Fitting a nanobody to an acidic patch on a Rieske protein

The surface this nanobody covers is made mostly of loops, with a few strand residues, and is rich in aspartate and glutamate. It belongs to a Rieske domain-containing protein from Pseudomonadota and includes both ends of the chain shown here.

Target sequence: MAWIKVCPADALTASTFRVVENDDGDEILVARVGDEIYAVANECSHDRRGFEGGCIEDGQIVCPRHGARFCLKTGEVKAPPAYVDIEVYPVRIEDQWIEVEEEPL

Starting nanobody: EVQLVESGGGLVQPGGSLRLSCAASGFPISSSRMHWVRQAPGKGLEWIGRISRKGVTPYAPSLKSLVTISRDNSKNTLYLQMNSLRAEDTATYYCVRVVSGSFYRAERHWGQGTTVTVSS

This is the structural model for those sequences.
Amino acid sequence: MAWIKVCPADALTASTFRVVENDDGDEILVARVGDEIYAVANECSHDRRGFEGGCIEDGQIVCPRHGARFCLKTGEVKAPPAYVDIEVYPVRIEDQWIEVEEEPL
Amino acid sequence: EVQLVESGGGLVQPGGSLRLSCAASGFPISSSRMHWVRQAPGKGLEWIGRISRKGVTPYAPSLKSLVTISRDNSKNTLYLQMNSLRAEDTATYYCVRVVSGSFYRAERHWGQGTTVTVSS
């Protein structure tokens, strides 16, 4: 499967995230939680906008507009006003780069 | 109602060419990211390439000069052109649809496969 280079592994610091696009322009949020790296669709299922300006708490991405929460590991919705899970993408570290797959799980 | 049906497989001689088809029904072929994968007897799955919704066609590096993926939206059909076939290209070939962007888990829909045998 084709992989998207995100950033060097040491450039993604704890509790931060980056956004990349696949070859159709679908946005993918890539986040570090402790020693783990996760990737989810950069689209809050409540309002279909990205998570920019949001924060990471307890392994969850928090939407900055209305506080919907999603588990970064599983994509599962954890708090209203969102009701629907978001897609999860495979991630890896290859040659000291964080990479994310073009397709969701 | 959704179906993917591969065809065009068969026996070919080394050095030959073959075009495989994947006829789609139940959805417009251009609305999904589509892949070709293959599985040689006794081996794992091998990704060949994809065509994105926008028509971008990346390929596995080892196959890049040997294959071409295209689609005909009016016939709702995906194609895989293979050239310079070798014995190691003997496999069952599958088209795979990725369904995403609906705020549910992505799903993969597979065809039944078409078998290509490269033998002298």

Every structure and binding outcome below comes from prediction, and none has been measured. Residues are numbered sequentially along each chain, without an antibody numbering scheme.

In the starting model, the nanobody's first two binding loops, CDR1 and CDR2, face target D23, D24, D26, E102 and E103. Its framework residue W47 rests on target M1 and A2, while its third loop, CDR3, reaches the area around target E87 and P104. Each trial changes the parent sequence, meaning the best nanobody so far, and is judged against it.

1. What does S to R at position 100, in CDR3, do? Predicted binding is stronger. The serine simply rests against target P104. The arginine keeps that contact, forms salt bridges with target D26 and E87, and hydrogen bonds to target Y89. A long, positive side chain seems to reach acidic groups that serine cannot. Further along the loop, binder Y104 and A106 gain contacts with target D85 and L105, respectively. The change is carried forward.

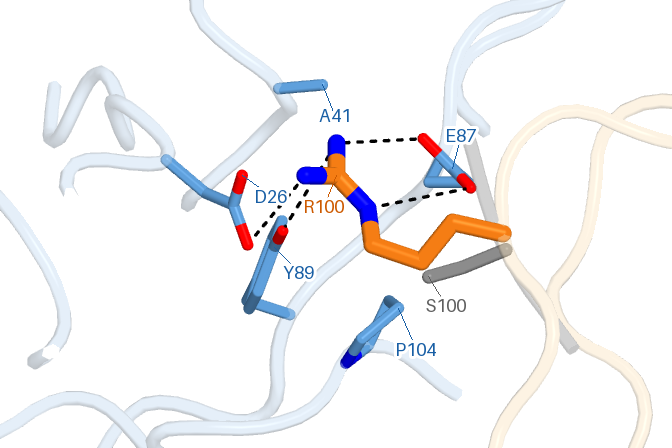
S to R at position 100, with the old side chain in gray, the new one in orange, and target D26, A41, E87, Y89 and P104 in blue. Throughout, dashed lines are the polar contacts of just the one model drawn; only those that persist from model to model count as bonds in the text.

2. How does R to G at position 100 fare? It ranks far worse. Glycine has no side chain to bridge target D26 and E87, and the nanobody can no longer be placed reliably on the target. Lost charge pairing and a floppier loop are both plausible causes. The parent sequence keeps R100.

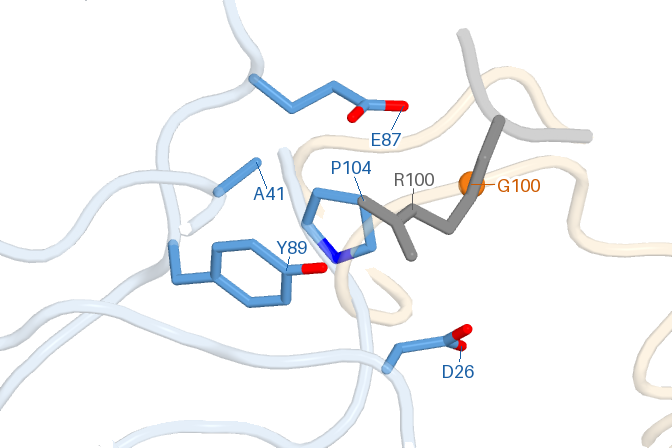
R to G at position 100, overlaid on the parent's pose near target D26, E87, Y89 and P104.

3. What about Y to G at position 104, also in CDR3? This change is predicted to boost binding. The tyrosine lies against target D85, whereas glycine only grazes the target from D85 to V88. Binder R100 also gives up target D26 and P104 and gains a salt bridge with target E43. These contacts do not clearly explain the gain, though a smaller, more flexible residue may let the loop settle more comfortably. G104 joins the parent sequence.

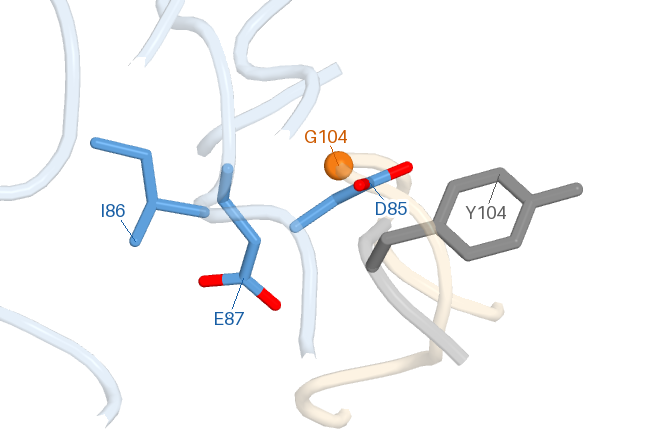
Y to G at position 104, beside target D85, I86 and E87.

4. What happens with R to E at position 33, in CDR1, plus G to A at position 101, in CDR3? Predicted binding is much weaker, and no dependable complex emerges. In the parent, R33 forms salt bridges with target D23, D24, E102 and E103, and the backbone of G101 hydrogen bonds to target E87. A glutamate among those acids would probably be repelled, but the alanine could also disturb its loop. Neither change is kept.

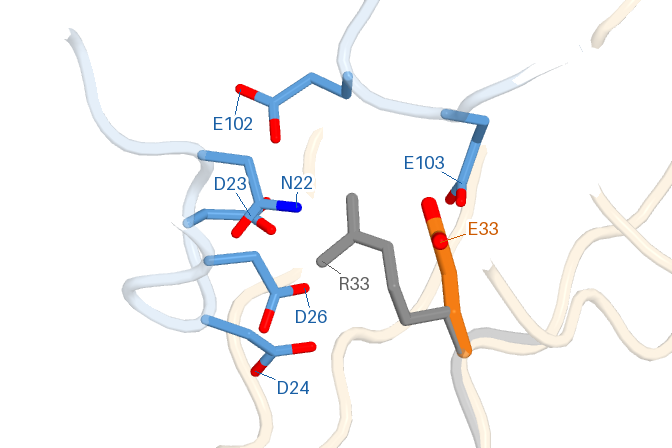
R to E at position 33, overlaid on the parent's pose among target D23, D24, E102 and E103.

5. How do V to N at position 56, in CDR2, and E to L at position 107, in CDR3, perform together? The pair is superior by the score. Like valine, the asparagine sits against target D23, and its amide adds a hydrogen bond to that residue's backbone. Position 107 has no consistent target contact before or after, although shedding a negative charge may help near an acidic surface. Either change could be responsible, and both go forward.

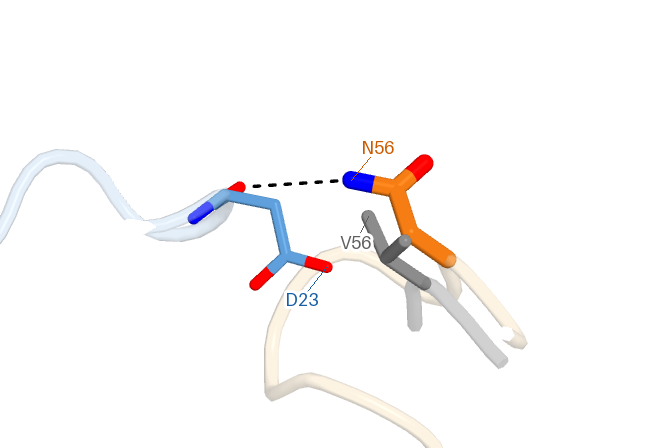
V to N at position 56, next to target D23.

6. What comes of R to K at position 53, in CDR2, with G to N at position 104? The variant ranks far worse, and its placement is uncertain. The parent's R53 makes salt bridges with target D24 and D26, and its G104 now shares a backbone hydrogen bond with target D85. Lysine may miss the acids, or asparagine may reshape CDR3; this trial cannot separate the two. Both are dropped.

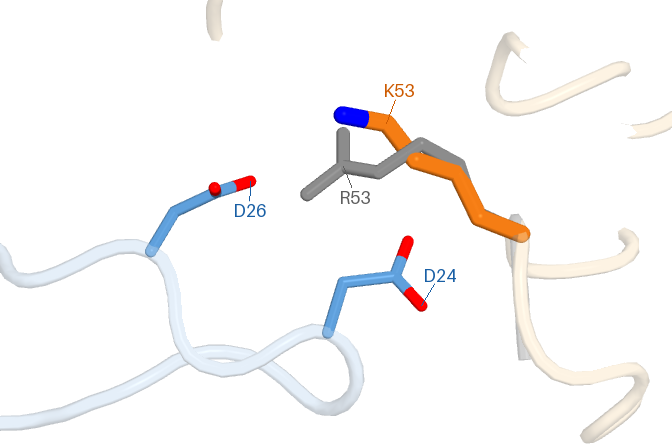
R to K at position 53, overlaid on the parent's pose beside target D24 and D26.

7. And R to N at position 53, by itself? It is predicted to diminish binding sharply, leaving no trustworthy model of the complex. Asparagine is short and neutral, so it cannot replace the salt bridges to target D24 and D26, which is the likely reason for the loss. R53 stays.

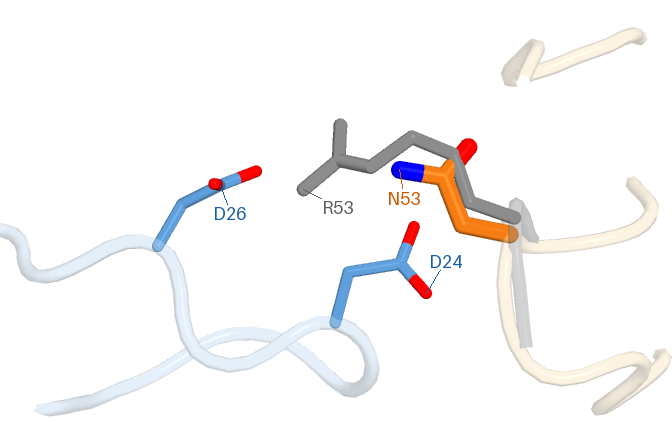
R to N at position 53, overlaid on the parent's pose with target D24 and D26.

8. What is the effect of R to K at position 105, in CDR3? Predicted binding is about the same. Both side chains merely brush target E87 and L105, so exchanging one positive residue for another appears to disturb little here. The parent sequence is unchanged.

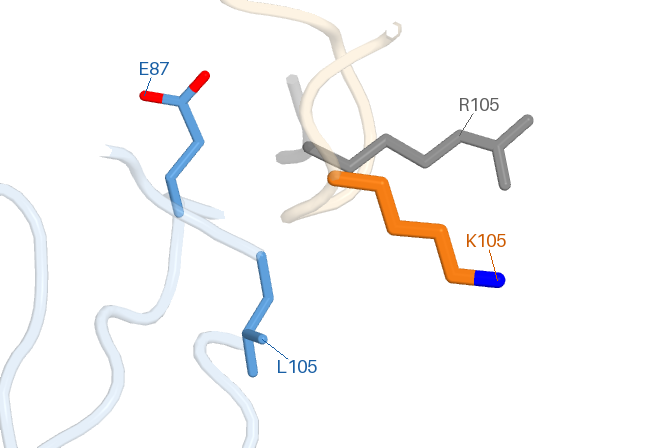
R to K at position 105, near target E87 and L105.

9. Where does R to T at position 108, late in CDR3, land? It is far inferior by the score. The arginine hydrogen bonds to the backbone of target P104, while the threonine variant finds no convincing position on the target. Threonine may be too short to make that bond, and it also removes a positive charge. R108 is retained.

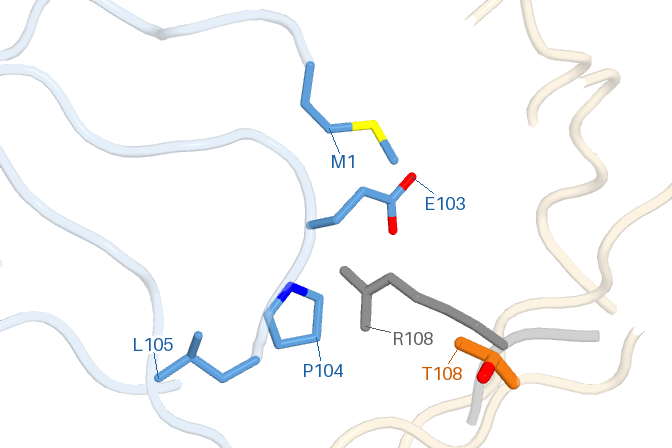
R to T at position 108, with target M1, E103, P104 and L105.

10. What follows from N to I at position 56 together with R to G at position 100? Predicted binding is far weaker, with no reliable structure to inspect. Isoleucine lacks the amide that can bond to target D23. Glycine removes an arginine that, in this parent, again bridges target D26 and E87. Since that change alone is very costly in trial 2, the isoleucine's share is unknown. Neither is adopted.

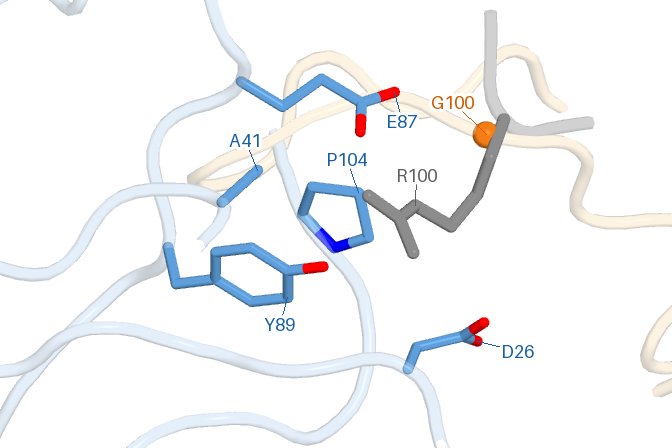
R to G at position 100, superimposed on the parent's pose with target D26, E87, Y89 and P104.

11. How does the nanobody respond to R to N at position 33 and G to L at position 101? It ranks much worse, and the prediction does not settle on a complex. A neutral asparagine cannot keep R33's salt bridges to the target's acidic cluster. Leucine, meanwhile, adds bulk where the binder backbone approaches target E87. As in trial 4, both positions change at once, so the cause stays open. The pair is discarded.

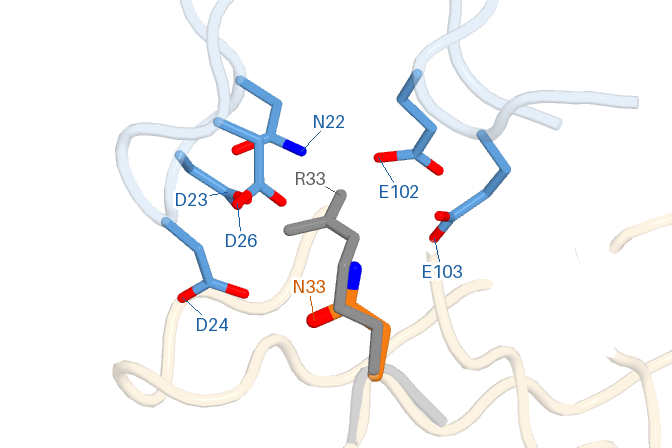
R to N at position 33, overlaid on the parent's pose among target N22, D23, D24, E102 and E103.

12. What does R to K at position 53 do on its own? Predicted binding is much weaker. The lysine still lies against target D24 and keeps its backbone hydrogen bond there, but the salt bridges to target D24 and D26 disappear. Positive charge alone therefore seems insufficient: arginine's longer reach and broad guanidinium group probably let it engage both acids. This change could also account for the loss in trial 6. The parent sequence keeps its arginine.

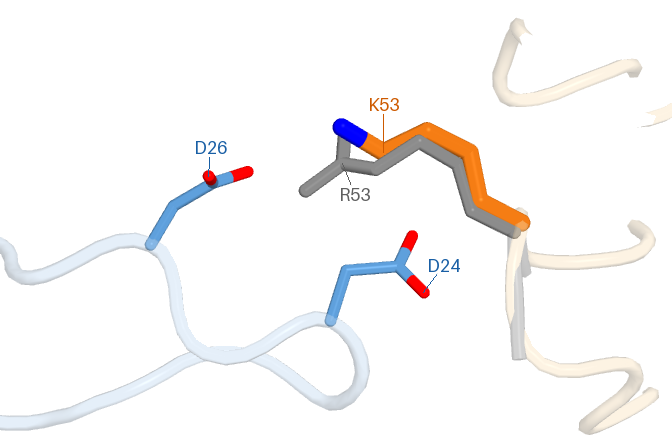
R to K at position 53, beside target D24 and D26.

13. What about N to H at position 56 combined with R to N at position 105? The combination is predicted to diminish binding greatly, and it yields no credible docked arrangement. Histidine may fit poorly where N56 bonds to the backbone of target D23. Binder R105 hardly meets the target, but asparagine removes the charge that lysine preserves in trial 8. The contacts do not establish which matters, and both changes are left behind.

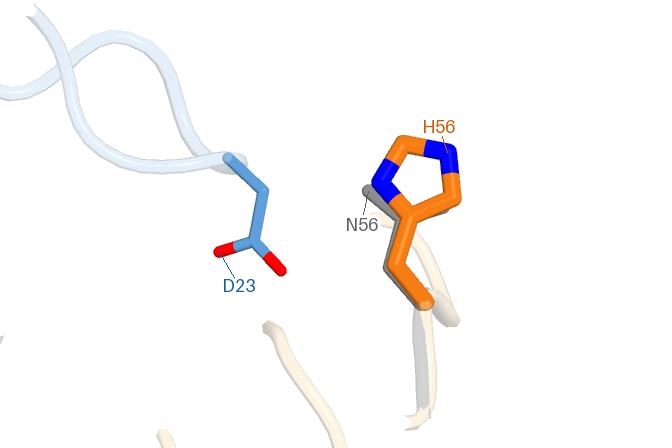
N to H at position 56, overlaid on the parent's pose next to target D23.

14. How do R to N at position 53 and G to I at position 101 fare as a pair? They are far inferior by the score, and the binding mode is unresolved. Losing the salt bridges to target D24 and D26 is probably enough, given trial 7. Whether isoleucine also upsets the backbone bond to target E87 cannot be told. The parent sequence stands.

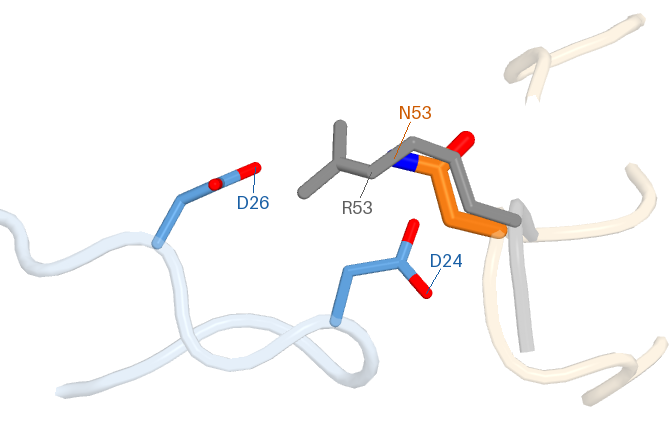
R to N at position 53, superimposed on the parent's pose near target D24 and D26.

15. What happens with P to A at position 58, in CDR2? The variant ranks better. Proline only skims target D23, and alanine only skims target A2, but nearby contacts rearrange. Binder S52 gains a hydrogen bond to target D23, and R53 gains one to the backbone of target D24. Binder N56 trades its packing and its bond to the D23 backbone for a hydrogen bond to that side chain. Removing the rigid proline may let CDR2 sit more favorably. A58 is carried forward.

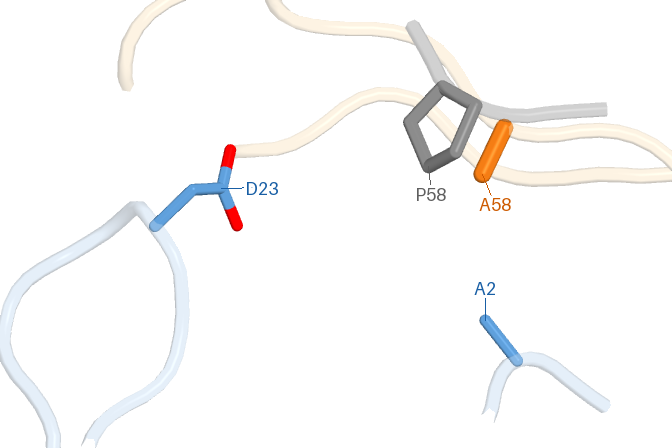
P to A at position 58, with target A2 and D23.

16. What results from R to H at position 50 and R to K at position 53, both in CDR2? Predicted binding is far weaker. Histidine loses R50's salt bridges to target D23 and E102, and lysine again loses those to target D24 and D26. The nanobody shifts: its K54 moves from target D24 to D23, its R100 loses the bridge to target E87, and CDR3 picks up hydrogen bonds to target E43 and R48. The lysine is damaging alone, so the histidine's cost is uncertain. Neither is kept.

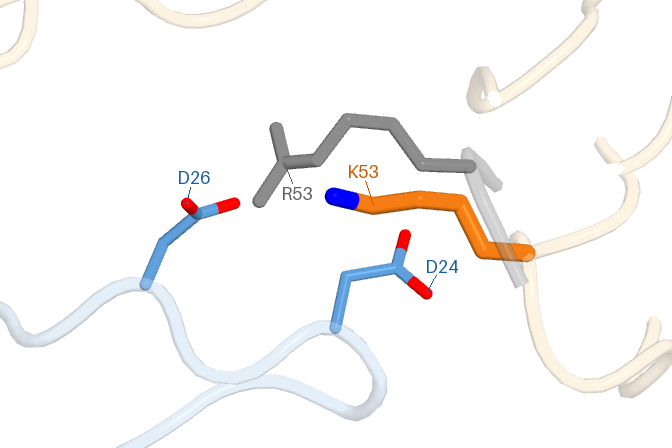
R to K at position 53, shown with target D24 and D26.

17. How does N to K at position 56 compare? It ranks about level with the parent sequence. Lysine leans on target D23 in place of asparagine's hydrogen bond, and binder R53 loses its bond to the backbone of target D24. No new salt bridge appears, though general attraction to the acidic surface may offset those losses. N56 remains.

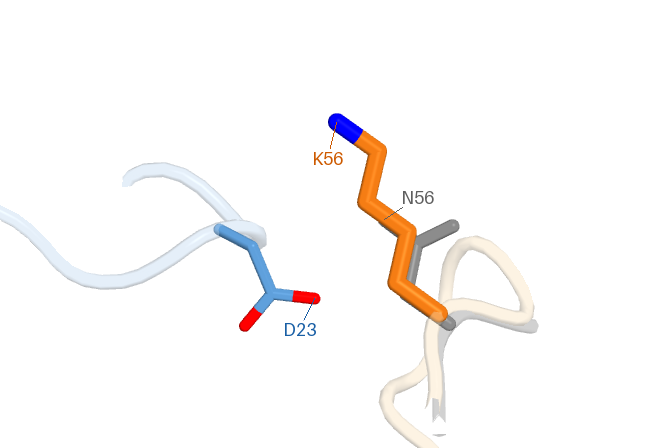
N to K at position 56, next to target D23.

The best design overall is the one from trial 15, which ranks far better than the start and has a confidently predicted interface. It carries V to N at position 56, P to A at position 58, S to R at position 100, Y to G at position 104 and E to L at position 107.

Final nanobody: EVQLVESGGGLVQPGGSLRLSCAASGFPISSSRMHWVRQAPGKGLEWIGRISRKGNTAYAPSLKSLVTISRDNSKNTLYLQMNSLRAEDTATYYCVRVVRGSFGRALRHWGQGTTVTVSS

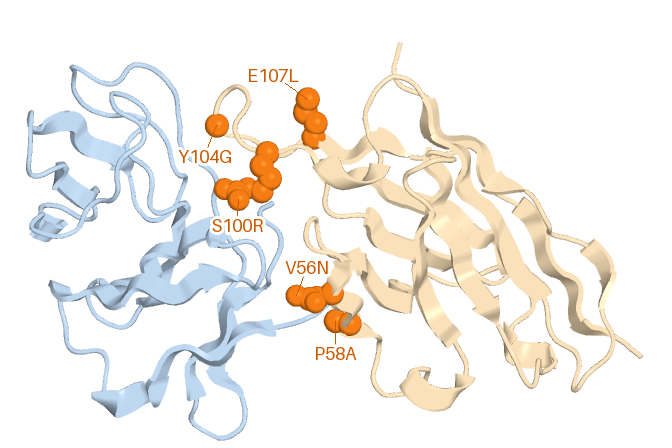
The whole final complex, with the target in pale blue, the nanobody in pale orange and the side chains that differ from the start as orange spheres.

For this target, the predictions favor arginines placed where they can reach several acids at once. Binder R53 spans target D24 and D26, and R100 spans target D26 and E87. Single changes support both, as well as R108, which bonds to the backbone of target P104. Binder R33 and R50 also sit within the acidic cluster, although they are only ever changed alongside another position. Binder H35, W47 and V98 supply packing near the target's chain ends and go untested.

Around these anchors, the predictions favor small residues at binder positions 58 and 104, and accept asparagine or lysine at 56. Leucine at 107 is compatible, with no separate evidence of benefit. Glycine is the cautious choice at 101, whose backbone meets target E87. They argue against shortening or neutralizing the anchoring arginines, and against assuming that lysine can stand in for them: that swap makes little difference at peripheral position 105, but greatly weakens predicted binding at position 53.